# Mutating a minibinder against 3-oxoacyl-[acyl-carrier protein] reductase

The target is a bacterial 3-oxoacyl-[acyl-carrier protein] reductase.

Target sequence: MKLRDKVAVVTGGNSGIGLSIAEELKKEGAKIAIMGRNEKTLDEAASKLGSGTVIHQGDVTKFDDLDALYAKVDDKLGKIDTLVVNAGGLTAAPFDQVDEAIFDSMSDLNFKGAFFTIQKALPFLNDGASIILISSIAQSLGFPGMSVYGATKAAVRSLSRTLSAELAGRKIRVNTISPGPVETPIYGRIGVPEDQIDGMKDQFREKPLMKRFGEAREIGTVAVFLASSDSSFIVGEEIVVDGGIVNI

Starting binder: RRRFRGAGGNTEEELEENVFFVRWFFEEALETEFDEDEDLFRSMETLVRLWIGDEETEEQLIELARQIVDRL

Structure prediction before any mutation:
Amino acid sequence: MKLRDKVAVVTGGNSGIGLSIAEELKKEGAKIAIMGRNEKTLDEAASKLGSGTVIHQGDVTKFDDLDALYAKVDDKLGKIDTLVVNAGGLTAAPFDQVDEAIFDSMSDLNFKGAFFTIQKALPFLNDGASIILISSIAQSLGFPGMSVYGATKAAVRSLSRTLSAELAGRKIRVNTISPGPVETPIYGRIGVPEDQIDGMKDQFREKPLMKRFGEAREIGTVAVFLASSDSSFIVGEEIVVDGGIVNI
Amino acid sequence: RRRFRGAGGNTEEELEENVFFVRWFFEEALETEFDEDEDLFRSMETLVRLWIGDEETEEQLIELARQIVDRL
């Protein structure tokens, strides 16, 4: 177990990629805390993650919720060895139709929320901790309708460089994972018929490179690597996990 | 390096690649918490209309997006 008795906090850990990261960290012996807005999916995630999992209902854009998260984690689990900054969202709009509400909501959630998730964690992080930011290949590829989203994900990538330099004295490493297309069990959870989902999947089977979406677990195992001492010489880096879309 | 970047499908291959990315962003949108279900639908519809130039394919994907949102 690479993470035996380590404390890991995952924002947005109640569903999707965040839950898969939490599951893979747990498999390696970590004690898990997750934060998310939806109480039902938090309860479901806690059941999957097992006894001793700390859940916190809250919004990363609200400073009191972040303060409460870290107080609860410190009380129940102790200081943090791994912080996975995954909470985020996507709202698509044509560039000329982005209004202040869309701009502010995406900026507040994806960038400001991530920023203060890390800043407020600092008194609760052990020296030698690993911070993992979840970006997207949208930070480096141009996708119509995603001007704000892509910019916020690029800001997250950039932040890992600066924080690595500033936190080096505490031996805290800050790295980024940039996922490409990844399948999650969201459709089954909301009751969409399998044949409608499968029809969409069949349209992609003949793509030349990987010929598939990635599995959420394939992101989670990279997060385990970055959380562990196996990546001790990886600092301020981005690991693109996309089946080759960006680089080939 | 060959790269496709959602410039609207002019060839059958480009259309298929655009559908690939639309499907991905449907999953991203579903993991996003919207205040209203219609805001989620509008985000999904926007992706389809920006990326898909084929009228029949747009109708199919928008209908799928409606069915997805209605099941929330």

All structures and effects here come from comparing computed models, and none has been measured.

## Candidate 1: Q67D

Binder Q67, in helix 3, hydrogen bonds to target Q196. As far as predicted binding goes, Q67D is neutral. The shorter aspartate makes no lasting target contact, which suggests that the hydrogen bond contributes little. The starting binder remains the parent sequence.

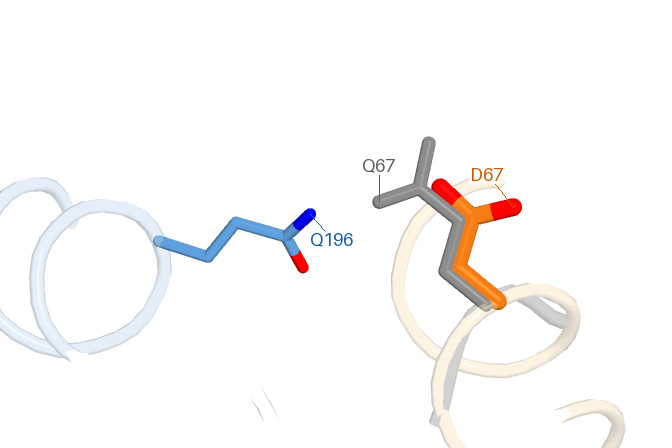
Q67D beside target Q196, with the old side chain gray, the new one orange and target residues blue. Each close-up shows one of several predicted models, with close polar atoms joined by dashes; some don't hold up in repeat predictions, and the text doesn't count them.

## Candidate 2: R23L, T32N, L50W and L72I

Binder R23, in helix 1, forms a salt bridge with target E183 and lies against M200, K201 and F213. The binder's loop residue T32 touches target G89 and hydrogen bonds to the L90 backbone. Binder L50, in helix 2, meets target P94 and P144, and the binder's terminal L72 meets target I190.

For this binder, the combination is predicted to hinder binding, so it is dropped. L23 loses target E183 and F213, and W50 loses target P94. I72 keeps its contact, while N32 adds a hydrogen bond to target T91. The missing salt bridge is a plausible cost, but no mutation is isolated.

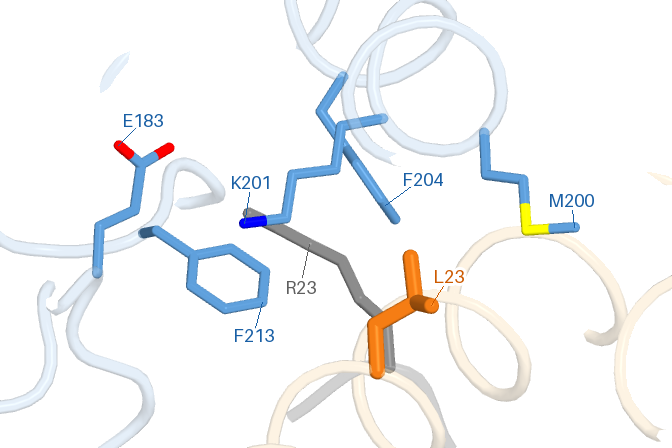
R23L with target E183, M200, K201, F204 and F213.

## Candidate 3: S43A

Binder S43, in helix 2, hydrogen bonds to the backbone of target A92. S43A leaves the design an equally good binder in the model, and the parent sequence stays. Alanine has no hydroxyl and only grazes target T91, while binder E16 gains contact with target K207. The serine's bond appears dispensable.

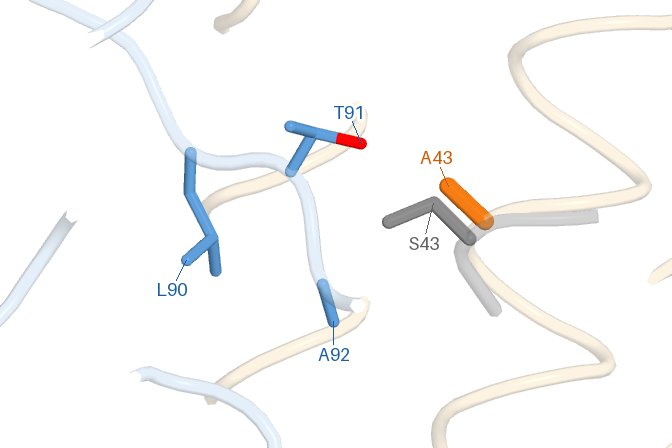
S43A with target L90, T91 and A92.

## Candidate 4: R23K, T46V, L47V and E56L

Binder R23 pairs with target E183. In helix 2, T46 rests on target A92, A93 and P94, and L47 on target A92. Binder E56, in helix 3, has no regular partner.

As far as binding the target goes, the set is predicted to be detrimental, and it is discarded. K23 lies against target F204 and F213 without the salt bridge, so positive charge alone does not preserve that pairing here. V46 keeps the threonine's contacts, V47 hardly reaches target A92, and L56 finds target M200. Binder W24, F25 and E27 also lose contacts, so a shift in how helix 1 sits may contribute.

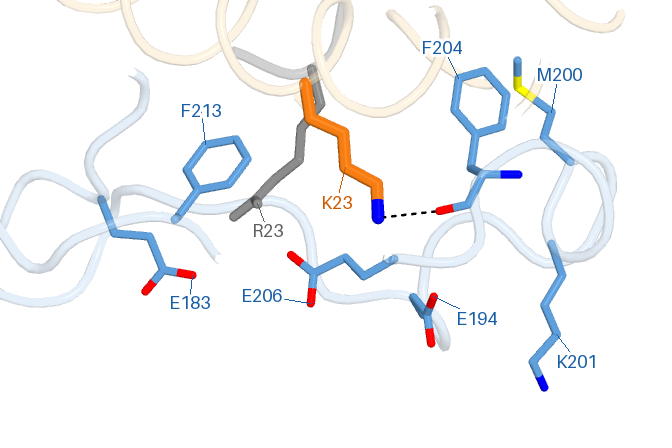
R23K among target residues including E183, K201, F204 and F213.

## Candidate 5: L72S

L72, the binder's last residue, leans on target I190. L72S leaves the design a stronger predicted binder and enters the parent sequence. Serine still touches I190, so the contacts do not explain the gain. A small polar residue may simply suit the end of the chain better than a large hydrophobic one.

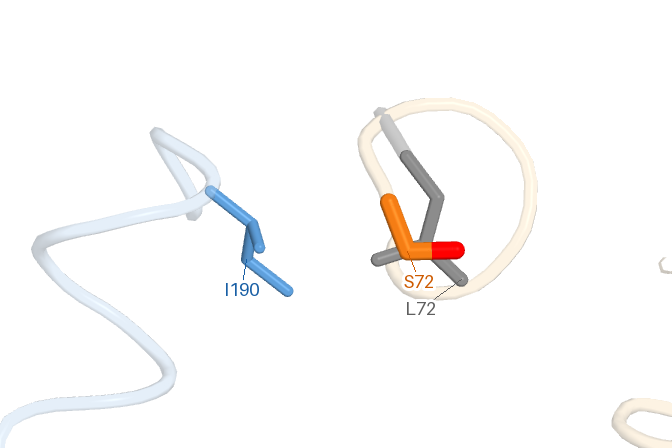
L72S beside target I190.

## Candidate 6: W24F, E27R, Q67S and S72A

Binder W24, in helix 1, spans target I137, F143, G180, P181 and F213. A turn along, E27 hydrogen bonds to the backbone of target T184 and touches I186 and Y187. Binder Q67 brushes target Q196, and S72 meets target I190.

For this binder, these mutations hinder modelled binding and are not kept. The smaller F24 ring loses target F143 and F213. R27 forms a salt bridge with target E183 as binder R23 loses its own. S67 hydrogen bonds to target Q196, and A72 scarcely reaches target I190. Reduced aromatic packing is one likely cost, although the effects cannot be separated.

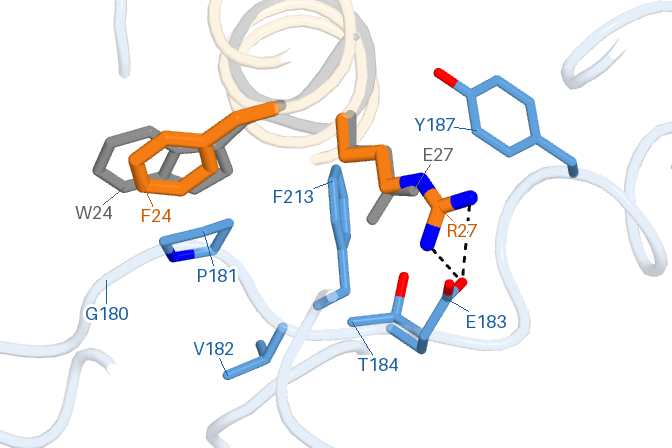
W24F and E27R with target residues including P181, E183, T184, Y187 and F213.

## Candidate 7: R5K, V19A, A29M and F34D

The binder's loop residues R5 and F34 touch target F143 and T91, respectively. In helix 1, V19 meets target F204 and A29 only skims target L90.

As far as computed binding goes, the set is neutral, and the parent sequence is unchanged. K5 loses steady contact, A19 keeps target F204, M29 reaches target L90, and D34 forms a salt bridge with target R37. Binder F20, R23 and E27 lose contacts while other residues gain them, so the effects may cancel.

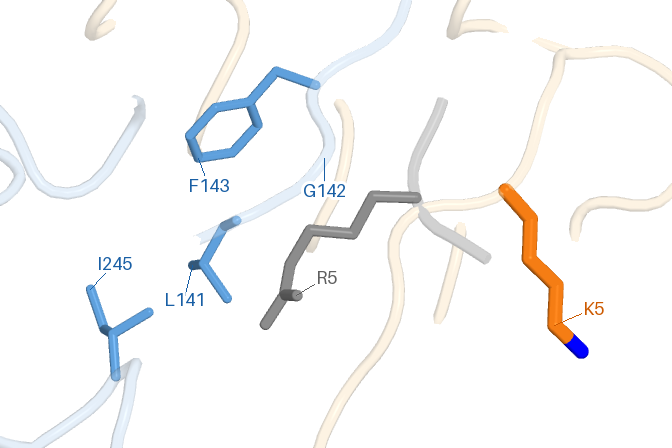
R5K with target L141, G142, F143 and I245.

## Candidate 8: E17M

Binder E17, in helix 1, has no persistent target contact in the parent sequence. For this binder, E17M is expected to hinder binding, so glutamate stays. Methionine finds no partner either, and direct contacts do not account for the loss. Target K207 and K211 are nearby, so removing the negative charge may cost some longer-range attraction.

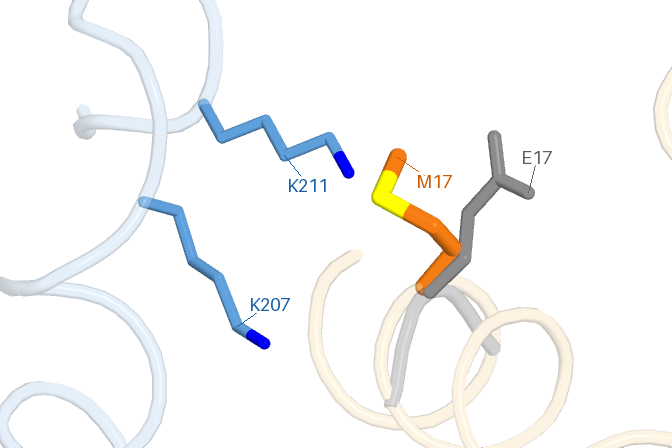
E17M with target K207 and K211.

## Candidate 9: E27R

Binder E27 hydrogen bonds to the target's T184 backbone and lies along I186 and Y187. Taken alone, E27R leaves the design an equally good binder by prediction, and it is not adopted.

R27 keeps target I186 and Y187, adds F213 and pairs with E183. However, binder R23 loses its bridge to E183, and the new arginine sits near the like charge of target K201. This looks like trading one salt bridge for another. It also suggests that E27R alone does not explain candidate 6.

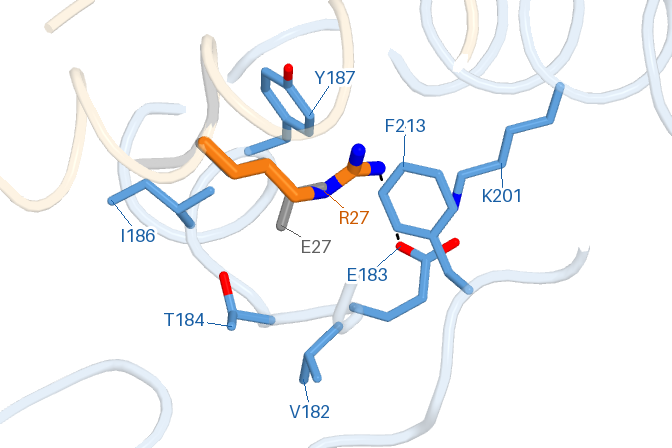
E27R with target residues including E183, I186, Y187, K201 and F213.

## Candidate 10: E17Q, W24I, E28I and R71Y

Binder E17 has no steady partner, W24 covers the target patch around F143, P181 and F213, and E28 in helix 1 touches target L90. Binder R71, in helix 3, hydrogen bonds to the backbone of target G191 and rests on V192 and P193.

These mutations leave the design a far weaker predicted binder, and they are rejected. The binder can no longer be placed reliably, so its new contacts are unknown. Losing the broad tryptophan ring is a reasonable suspect, but the set also removes three charged side chains.

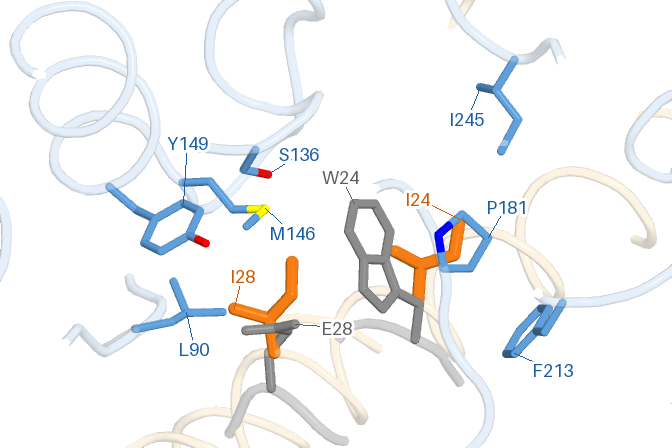
W24I and E28I with target residues including L90, M146, Y149, P181 and F213.

## Candidate 11: F21L

Binder F21, in helix 1, sits against target F143 and I245. As far as predicted binding goes, F21L is detrimental, so phenylalanine stays. Leucine loses I245 and only brushes F143, and a new contact from binder F4 to F143 does not make up for it. The site seems to need the reach and flat face of a ring as well as hydrophobicity.

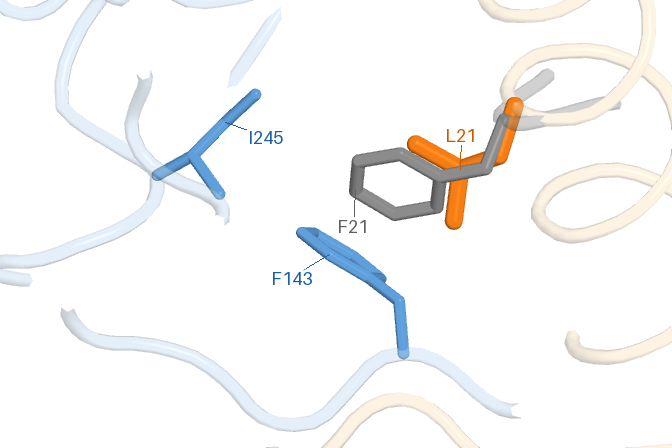
F21L with target F143 and I245.

## Candidate 12: R23N, F25K, E27W and E28Q

All of these lie in binder helix 1. R23 pairs with target E183, F25 covers target L90, F143 and M146, E27 bonds to the target's T184 backbone, and E28 touches target L90.

For this binder, the group hinders computed binding and is set aside. N23 touches only target F204, and K25 keeps only target M146. W27 spreads over target E183, I186, K201 and F213, while Q28 adds a hydrogen bond to target Y149. Those gains probably fail to offset a lost salt bridge and a charge placed on a hydrophobic patch.

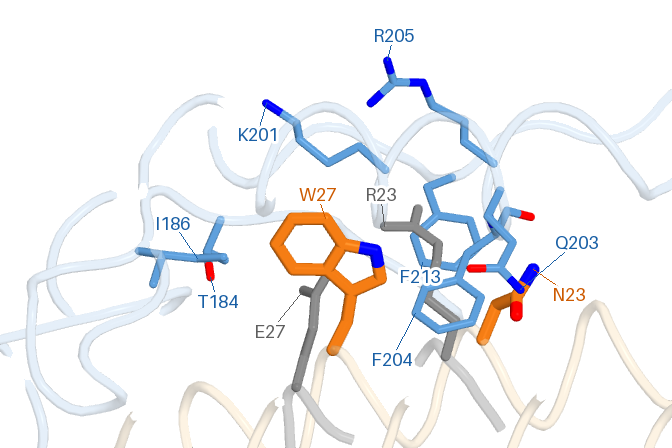
E27W and R23N with target residues including I186, K201, F204 and F213.

## Candidate 13: E27Q, T46V, R66F and Q67A

Binder E27 bonds to the target's T184 backbone, and T46 rests on target A92, A93 and P94. In helix 3, R66 has no stable contact and Q67 grazes target Q196.

The combination leaves the design a stronger binder in the model, and all four mutations join the parent sequence. Q27 now hydrogen bonds to the backbone of target V182 while keeping I186 and Y187. V46 holds the same nonpolar patch, and neither F66 nor A67 makes steady contact. Binder R23, E31 and D35 gain polar contacts with target Y187, T184 and R37, respectively, while S72 leaves target I190.

Glutamine can donate a hydrogen bond and removes a negative charge near target E183, and valine suits an alanine and proline surface. Either could help, but neither is tested alone.

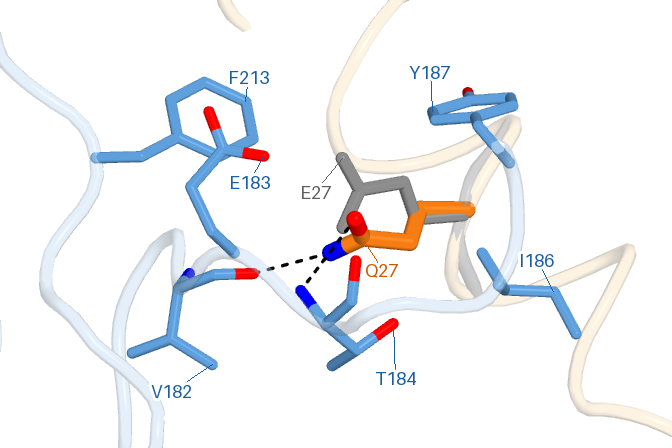
E27Q with target V182, E183, T184, I186, Y187 and F213.

## Candidate 14: I68M

Binder I68, in helix 3, contacts target Y187 and I190. As far as modelled binding goes, I68M is neutral, and isoleucine is retained. Methionine reaches the same residues, suggesting that this site tolerates different hydrophobic shapes. The salt bridge from binder D35 to target R37 disappears without an evident penalty.

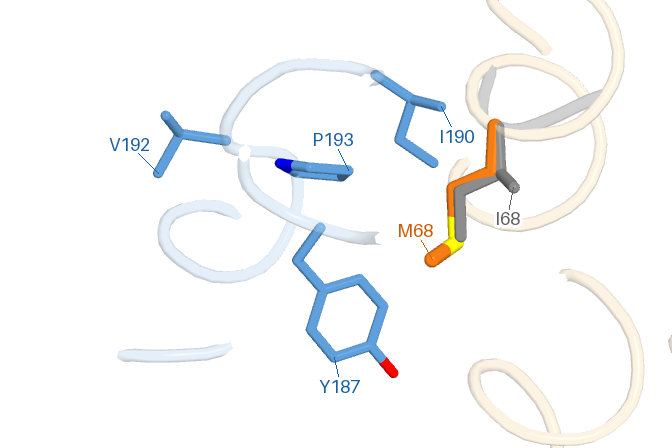
I68M with target Y187, I190, V192 and P193.

## Candidate 15: V19Y, R23M, E28F and E33N

Binder V19 lightly touches target M200, Q203 and F204, and E28 meets target L90. Binder R23 and the loop residue E33 form salt bridges with target E183 and R37, respectively.

For this binder, the set is predicted to hinder binding severely, and it is dropped. No trustworthy placement emerges from which to read contacts. Removing the charges behind both salt bridges could be responsible, as could crowding by the added rings.

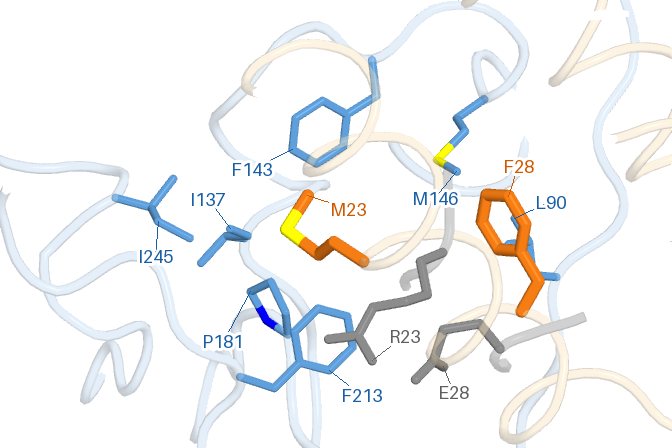
R23M and E28F laid onto the parent sequence's pose, with target residues including L90, F143, M146 and F213.

## Candidate 16: V19Y

Here binder V19 changes alone, at its light contact with target M200, Q203 and F204. V19Y leaves the design a weaker predicted binder, so valine stays.

Tyrosine settles against target F204, but binder R23, I68 and R71 lose contact with target M200, Y187 and I190, respectively. The bulky ring may nudge the helices out of position, which fits the tolerance of alanine within candidate 7. The larger loss in candidate 15 probably involves its other mutations too.

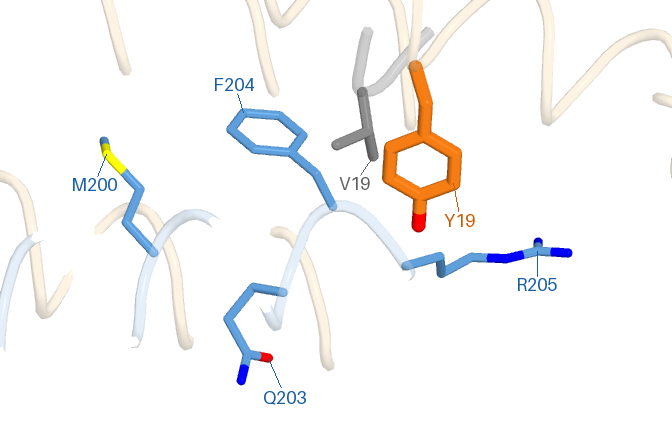
V19Y with target M200, Q203, F204 and R205.

## Candidate 17: A29L

Binder A29, late in helix 1, only just reaches target L90. As far as binding the target goes, A29L is predicted to be beneficial, and it is kept.

Leucine makes fuller contact with target L90, probably filling space that alanine leaves open. Binder R5 and L47 gain target L141 and M146, respectively, while E31, F34 and D35 lose contacts. Methionine also reaches L90 in candidate 7 without a net gain, perhaps because of its shape or the accompanying mutations.

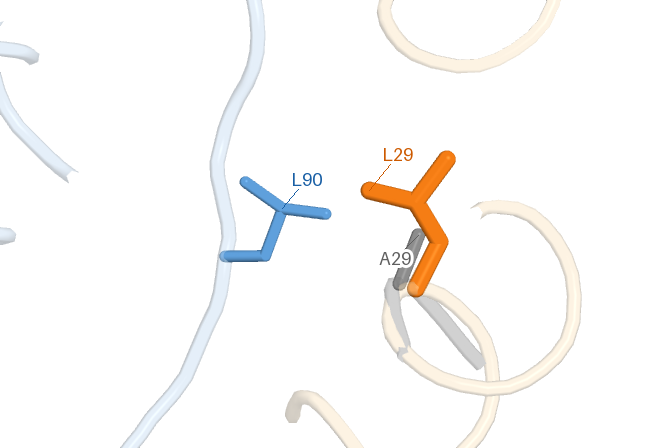
A29L beside target L90.

## The resulting sequence and what this target wants

The best design is candidate 17, which carries E27Q, A29L, T46V, R66F, Q67A and L72S. Its predicted binding is far better than that of the starting binder, and its interface is modelled with confidence.

Final binder: RRRFRGAGGNTEEELEENVFFVRWFFQELLETEFDEDEDLFRSMEVLVRLWIGDEETEEQLIELAFAIVDRS

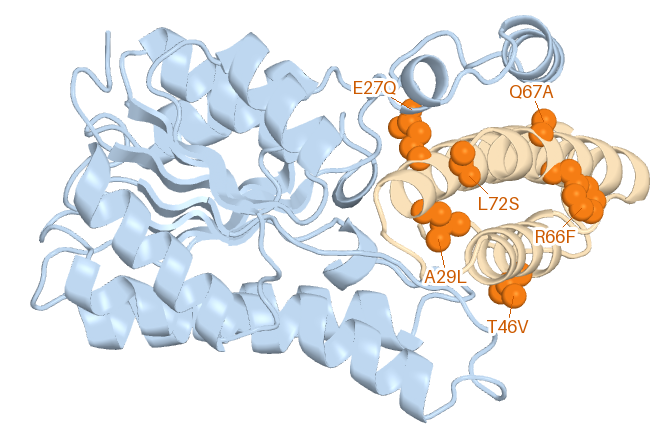
The final complex, with the target pale blue, the binder pale orange and side chains that differ from the start as orange spheres.

The predictions favor an aromatic core on binder helix 1, with F20, F21, W24 and F25 covering the target surface around F143, M146, P181, F213 and I245. Only F21 is tested alone, but every candidate that replaces W24 or F25 also fares worse. The same holds for R23, although its salt bridge to target E183 is absent from the final model, so its long side chain may matter for packing too.

Around that core, the models favor leucine at binder position 29 against target L90, glutamate at 17 near the target's lysines, a compact residue at 19 and serine at 72. Glutamine at 27 and valine at 46 are favored as part of a group. Positions 43, 67 and 68 look more tolerant.

The changes to avoid, on these predictions, are shrinking the central aromatics, putting charge on the hydrophobic patch they cover, adding a bulky ring at 19 and replacing several charged interface residues at once.